Engineer: The target is a bacterial Smr domain-containing protein: MELDLRGQRAEDALEALDRYLDAAYLAGLPFVRIIHGKGTGKLRQAVREALTGHPQVKSFESGGDKEGGEGVTVAKLAG

The starting nanobody, numbered sequentially, is: DVQLVESGGGSVQAGGSLRLSCAASGKTFDIAARGWFRQAPGKEREGVAAGDVVSGGLYYADSVKGRFTVSLDNAENTVYLQMNSLKPEDTALYYCAAITYSYDSSGRYVRKEYWGQGTQVTVSS

A model of the two together, with the target as the first chain:
Amino acid sequence: MELDLRGQRAEDALEALDRYLDAAYLAGLPFVRIIHGKGTGKLRQAVREALTGHPQVKSFESGGDKEGGEGVTVAKLAG
Amino acid sequence: DVQLVESGGGSVQAGGSLRLSCAASGKTFDIAARGWFRQAPGKEREGVAAGDVVSGGLYYADSVKGRFTVSLDNAENTVYLQMNSLKPEDTALYYCAAITYSYDSSGRYVRKEYWGQGTQVTVSS
Repeated sequence: MELDLRGQRAEDALEALDRYLDAAYLAGLPFVRIIHGKGTGKLRQAVREALTGHPQVKSFESGGDKEGGEGVTVAKLAG
Repeated sequence: DVQLVESGGGSVQAGGSLRLSCAASGKTFDIAARGWFRQAPGKEREGVAAGDVVSGGLYYADSVKGRFTVSLDNAENTVYLQMNSLKPEDTALYYCAAITYSYDSSGRYVRKEYWGQGTQVTVSS
């Protein structure tokens, strides 16, 4: 399960992220993948700041070597 | 405020189908997500399926993928859950949910979550 935010303005991406996290929460998904890319790091930082303290997010980390690395964040949902 | 009313529950034999409906009324313009949870006796409530009203994205718990289909009818403010190939393990009270986002008169972002009363689904072997 993944959301691809690449190429979006940060504000639009964060709104899409909020809806995605709420839909994932309602569907009971244990974790989700968020593709933001590497670029300058601004979108990555914005996404990770939004995940910090988010009510539906238990923890998050970068993707593994085979799962997108620094261009992907994997968020574990609180449930 | 938003009110949610579920319908379509009932009893079926294993392998059967049911279609649940959840109509929303009130301030429905701000609804951004709709979904379904279920709770079986003695178990924790679990998410089943949901949709992002803006993007149209649909999401499913692993236990129901390929058997259940969630759909959104924005014109009727209704979310549906088509449940096929039902199993006794699907027996539960099914609740619908809606999430709204809006800006109040001060421009503050407000998120609200609404739940229905539930509709019973019973699947006999």

Analyst: All structures and binding changes here are computed predictions, not measurements.

Engineer: What do p.Ala97Leu and p.Ile99Asn do in the binder's CDR3?

Analyst: The predicted effect is strongly negative. In the parent, Ile99 rests against target Asp22 and Leu26, while Ala97 grazes Leu26. The new design has no reliable binding pose. Asparagine may suit that leucine poorly, or the larger residue at 97 may crowd it.

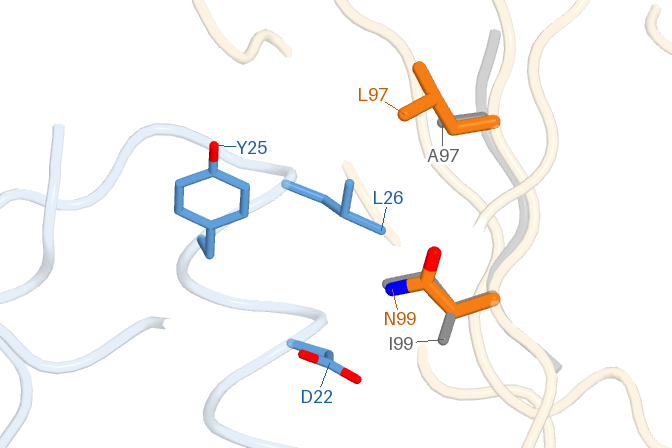
Binder p.Ile99Asn and p.Ala97Leu near target Asp22, Tyr25 and Leu26, with old side chains gray, new ones orange and target residues blue. Each close-up shows one of several predicted models, with close polar atoms joined by dashes; the discussion ignores those that don't recur across predictions.

Engineer: How about p.Asp52Glu in CDR2 with p.Ile99Glu?

Analyst: The calculation strongly disfavors them, and no dependable pose emerges. The parent's Asp52 forms a salt bridge with target Arg19. Glutamate keeps that charge with a longer reach, but at 99 it could repel target Asp22.

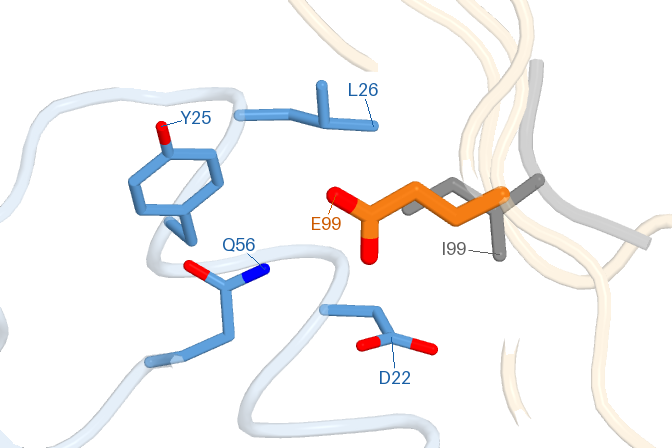
Binder p.Ile99Glu with target Asp22, Tyr25, Leu26 and Gln56.

Engineer: And p.Tyr59Gln with p.Arg111Lys?

Analyst: They are predicted to be harmful. In CDR2, Gln59 keeps tyrosine's contacts with target Tyr20, Ala23 and Leu29, but trades Met1 for Ala24. In CDR3, Lys111 retains the salt bridge to target Asp22 and adds bonds to Asp18 and His54. Those gains may not offset a polar amide on a largely hydrophobic patch.

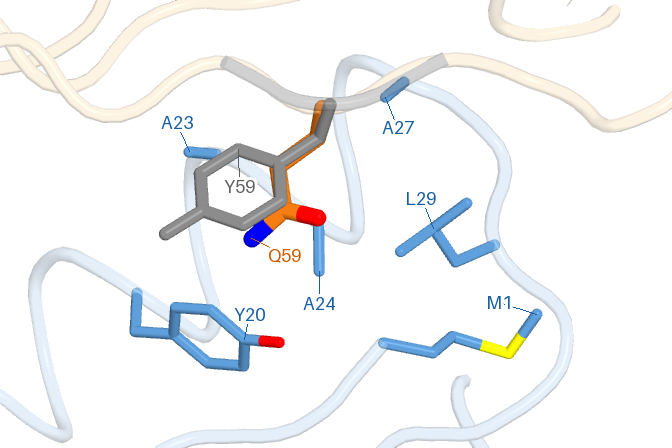
Binder p.Tyr59Gln with target Met1, Tyr20, Ala23, Ala24 and Leu29.

Engineer: What about p.Ala32Ser in CDR1 with p.Ile99Leu?

Analyst: The predicted effect is negative. Leu99 touches the same target residues as isoleucine. Ser32 gives up alanine's contact with target Arg19 and hydrogen-bonds to Asp22, while binder Tyr101 loses its own bond to that aspartate. The serine may simply displace a useful partner.

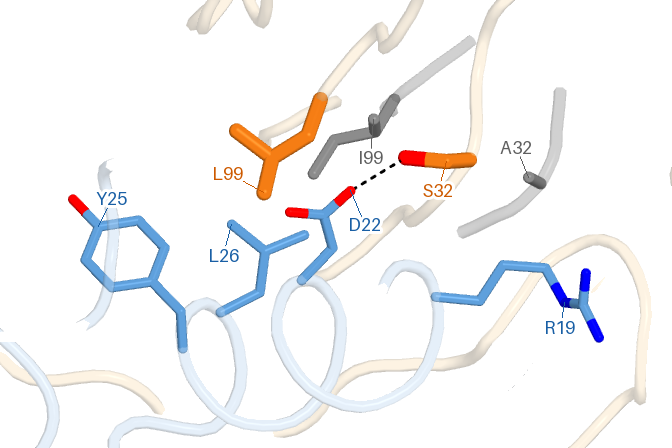
Binder p.Ile99Leu and p.Ala32Ser with target Arg19, Asp22 and Leu26.

Engineer: How does p.Gly51Leu with p.Ile99Ser fare?

Analyst: This design is heavily disfavored by the calculation and cannot be placed confidently. The parent's Gly51, in CDR2, just brushes target Ala23, so leucine may not fit. Serine at 99 also offers little to cover target Leu26.

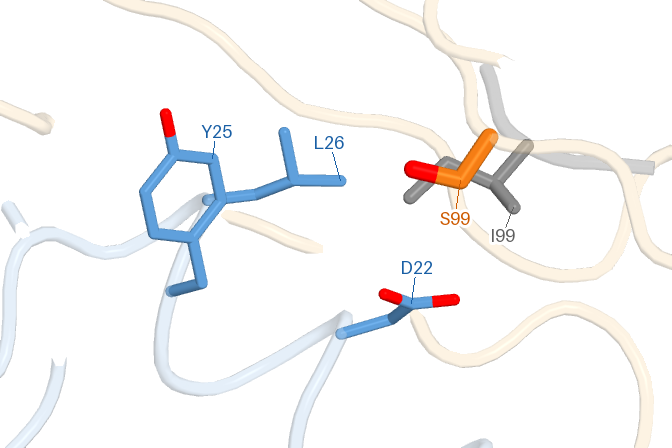
Binder p.Ile99Ser with target Asp22, Tyr25 and Leu26.

Engineer: What happens with p.Val54Gln and p.Glu113Met?

Analyst: The pair is predicted to be harmful. Gln54, in CDR2, keeps valine's contact with target Arg19 and adds a hydrogen bond, but binder Asp52 loses its salt bridge there. Met113, in CDR3, lies against target Tyr25 and Leu26 without glutamate's hydrogen bond to Tyr25. Either lost bond could matter.

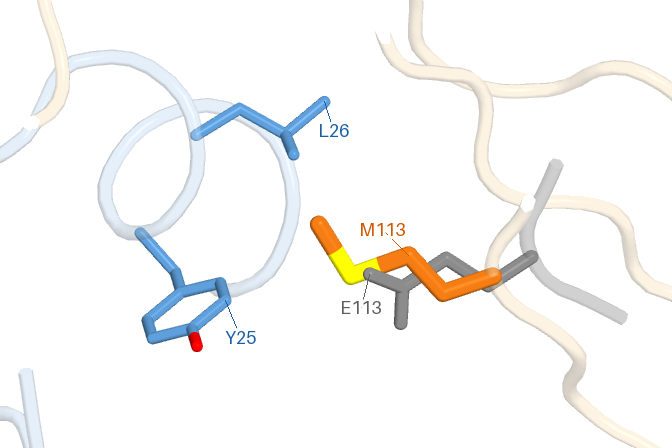
Binder p.Glu113Met with target Tyr25 and Leu26.

Engineer: And p.Arg34Met in CDR1 with p.Tyr109Pro in CDR3?

Analyst: The calculation disfavors them. Methionine, like arginine, only skims target Leu26. Proline loses tyrosine's faint contact with target Asp18, and binder Ala32 leaves Arg19. These small changes explain little, though proline might reshape the loop.

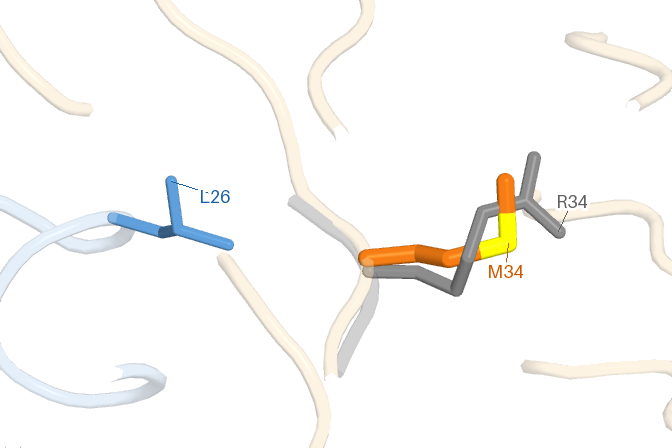
Binder p.Arg34Met with target Leu26.

Engineer: What does p.Val54Ile with p.Ile99Arg do?

Analyst: Its predicted effect is sharply negative, leaving no trustworthy pose. Isoleucine is a modest enlargement beside target Arg19. Arg99 could in principle pair with target Asp22, but its long, charged side chain may be a poor neighbor for Leu26.

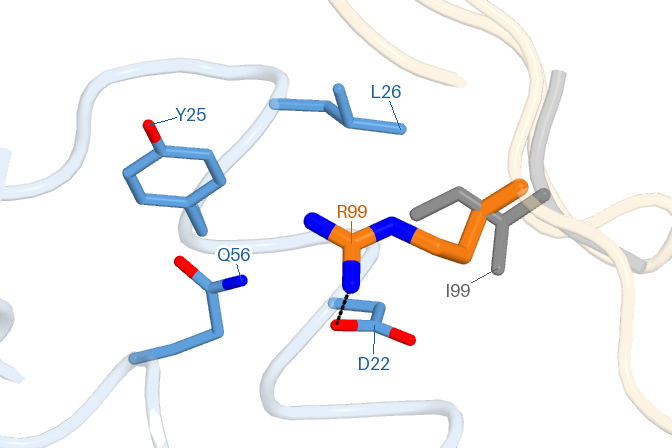
Binder p.Ile99Arg with target Asp22, Tyr25, Leu26 and Gln56.

Engineer: How about p.Tyr59Trp with p.Ile99Val?

Analyst: These are predicted to be very harmful, with the pose uncertain. Both keep hydrophobic character but change size. Tryptophan may overfill tyrosine's place against target Met1, Tyr20, Ala23 and Leu29, while valine may fall short of Leu26.

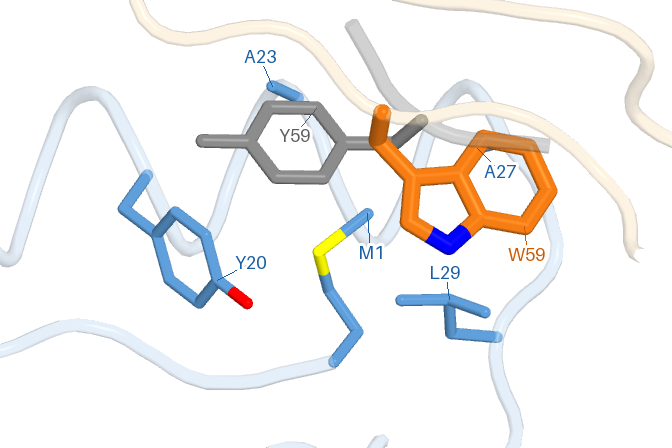
Binder p.Tyr59Trp with target Met1, Tyr20, Ala23 and Leu29.

Engineer: And p.Tyr101Arg with p.Tyr103Arg, both in CDR3?

Analyst: The calculation favors this design, which becomes the parent. Tyr101 hydrogen-bonds to target Asp22 and the Asp18 backbone, whereas Arg101 forms salt bridges with both. Binder Arg111 also gains a bond to target Gln56. Position 103 has no steady contact either way. Positive charge plausibly suits this acidic stretch, though neither substitution is isolated.

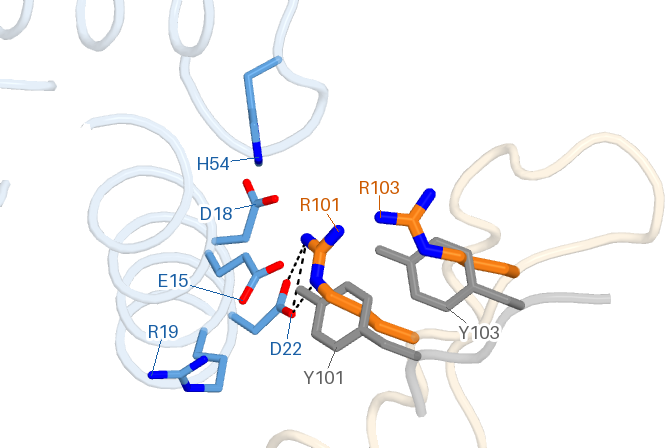
Binder p.Tyr101Arg and p.Tyr103Arg with target Glu15, Asp18 and Asp22.

Engineer: What do p.Tyr109Trp and p.Glu113Asp do to that parent?

Analyst: Their predicted effect is negative. Tyr109 now hydrogen-bonds to target Glu15, but tryptophan makes no lasting contact. Aspartate, shorter than glutamate, scarcely reaches target Tyr25. Binder Arg101 also loses its bridge to target Asp22, and Arg111 its bond to Gln56, suggesting a looser CDR3.

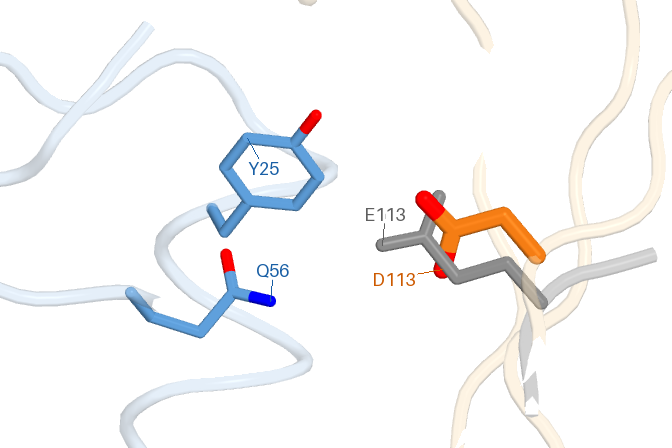
Binder p.Glu113Asp with target Tyr25 and Gln56.

Engineer: What about p.Tyr59Trp with p.Glu113Ala?

Analyst: The calculation disfavors them strongly and finds no convincing pose. Alanine removes most of the side chain that lies against target Tyr25. Trp59 has now accompanied a lost pose with two different partners, which suggests excess bulk without proving it.

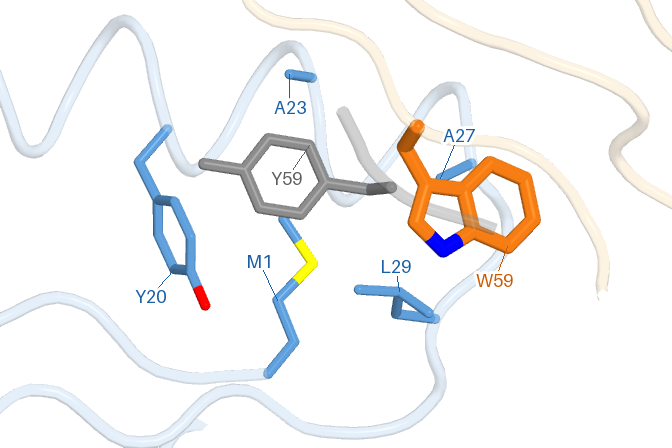
Binder p.Tyr59Trp with target Met1, Tyr20, Ala23 and Leu29.

Engineer: And p.Arg101Tyr with p.Tyr109Arg?

Analyst: They are predicted to be helpful, and both carry forward alongside Arg103. The restored Tyr101 gives up the salt bridges but lies against target Asp18 and Asp22, hydrogen-bonding to the latter. Arg109 exchanges the bond to target Glu15 for a salt bridge with Asp18, and binder Ala32 regains Arg19. This arrangement seems to accommodate both ring packing and charge pairing.

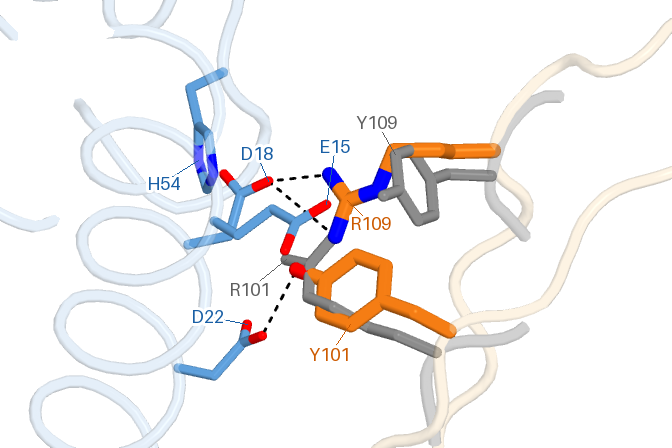
Binder p.Arg101Tyr and p.Tyr109Arg with target Glu15, Asp18 and Asp22.

Engineer: How do p.Gly51Ile and p.Arg111Gly fare?

Analyst: The predicted effect is severely negative, with no reliable pose. Gly111 cannot supply arginine's salt bridge to target Asp22, and isoleucine adds bulk where the parent's glycine sits near Ala23. Either could be responsible.

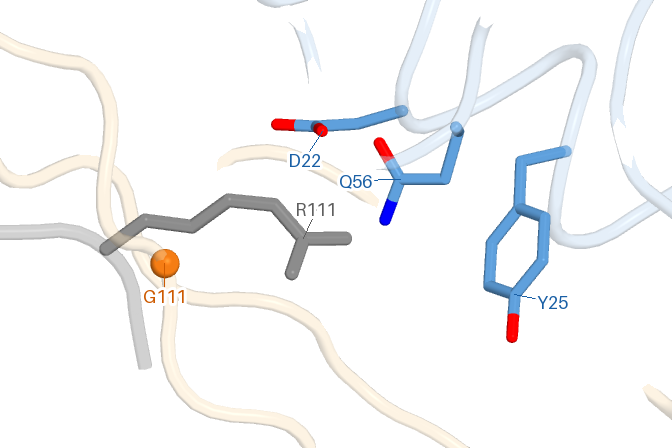
Binder p.Arg111Gly with target Asp22, Tyr25 and Gln56.

Engineer: What about p.Ala33Val in CDR1 with p.Tyr59Ile?

Analyst: This pair is favored by the calculation and gives the new parent. Where Ala33 only grazes the target, valine settles against Arg19, Asp22 and Ala23. Ile59 keeps target Tyr20, Ala23 and Leu29 and adds Met1, Ala24 and Ala27. Binder Ala97 gains contact with target Leu26 as Phe37 and Ala50 lose it. The branched side chains probably fit the helix more closely.

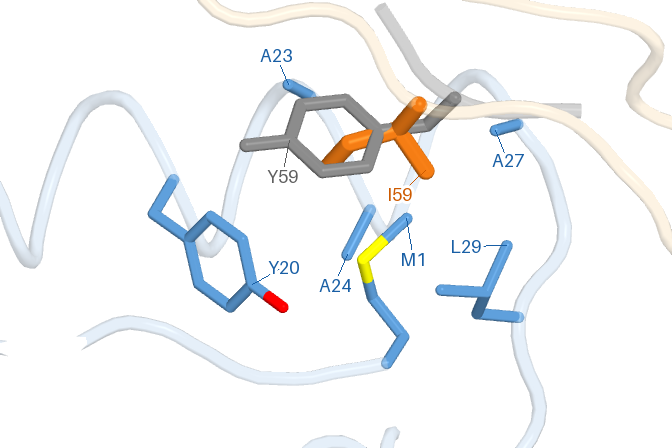
Binder p.Tyr59Ile with target Met1, Tyr20, Ala23, Ala24, Ala27 and Leu29.

Engineer: And p.Asp52Arg with p.Val54Tyr?

Analyst: They are predicted to be very harmful. Arg52 touches target Arg19, Tyr20 and Ala23, but replaces a salt bridge with a likely repulsion between like charges. Tyr54 loses valine's contact with target Arg19, and binder Ala32 lets go of it too.

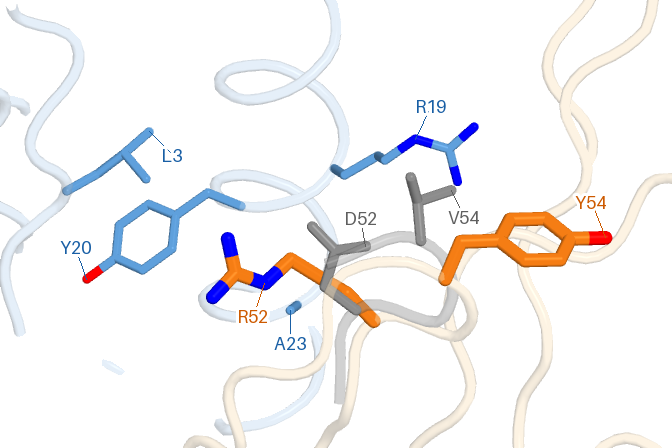
Binder p.Asp52Arg and p.Val54Tyr with target Arg19, Tyr20 and Ala23.

Engineer: What do p.Tyr101Lys and p.Glu113Phe do?

Analyst: The calculation rates them harmless but no better, so the parent stays. Lys101 forms salt bridges with target Asp18 and Asp22 but loses tyrosine's contact with Arg19. Phe113 still lies against target Tyr25, without the hydrogen bond. Binder Arg111 gains target Asp18, His54 and Pro55. Gains and losses may cancel.

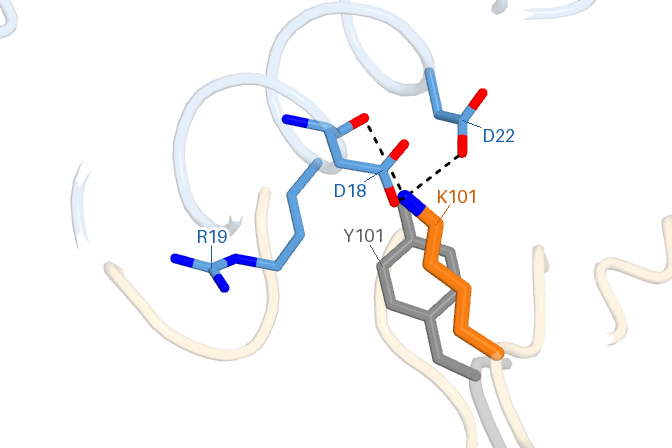
Binder p.Tyr101Lys with target Asp18, Arg19 and Asp22.

Engineer: And p.Ala32Tyr with p.Tyr101Lys?

Analyst: Here the predicted effect is negative. Tyr32 keeps alanine's contact with target Arg19 and hydrogen-bonds to Asp22. Lys101 bridges only to target Asp18, losing tyrosine's other contacts. As with Ser32, a hydroxyl at 32 may compete with position 101 for that Asp22.

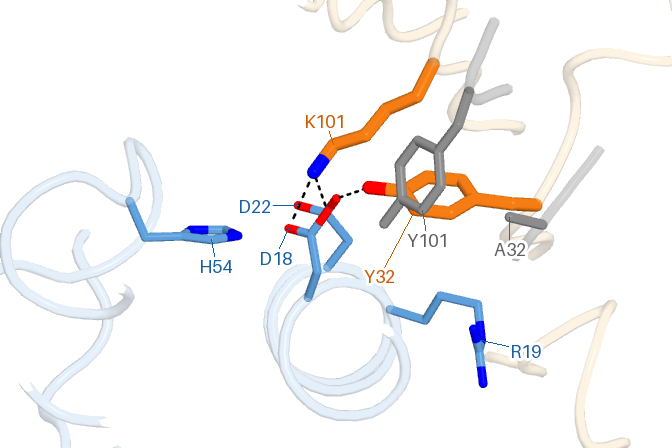
Binder p.Tyr101Lys and p.Ala32Tyr with target Asp18, Arg19 and Asp22.

Engineer: Which design comes out best overall?

Analyst: The one carrying p.Ala33Val, p.Tyr59Ile, p.Tyr103Arg and p.Tyr109Arg. It is predicted to bind far better than the start, with a confidently modelled interface: DVQLVESGGGSVQAGGSLRLSCAASGKTFDIAVRGWFRQAPGKEREGVAAGDVVSGGLIYADSVKGRFTVSLDNAENTVYLQMNSLKPEDTALYYCAAITYSRDSSGRRVRKEYWGQGTQVTVSS

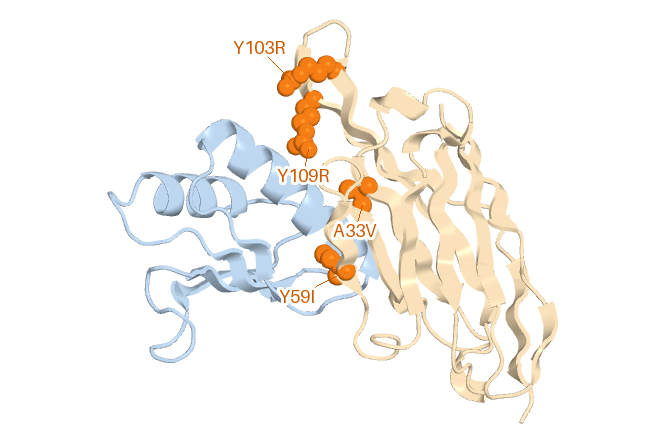
The final complex, with the target pale blue, the binder pale orange and side chains that differ from the start as orange spheres.

Engineer: So what does this target want from a binder?

Analyst: The predictions favor matching the charged and hydrophobic parts of the target helix running from Asp18 to Ala27. Its Asp18 and Asp22 suit arginines at binder 109 and 111, with Tyr101 packing and hydrogen-bonding alongside. Its Arg19 suits binder Asp52, flanked by small, nonpolar Ala32 and Val54.

On the hydrophobic side, the calculation favors binder Val33 near target Ala23, Ile59 across the patch from Tyr20 to Leu29, and Ile99 against Leu26. Target Tyr25 appears to need a side chain long enough to reach it, such as binder Glu113.

Designs are disfavored when they replace binder Ile99, enlarge Gly51, put tryptophan at 59, add a hydroxyl at 32, reverse the charge at 52 or remove it at 111. All substitutions come in pairs, so these individual preferences remain inferences.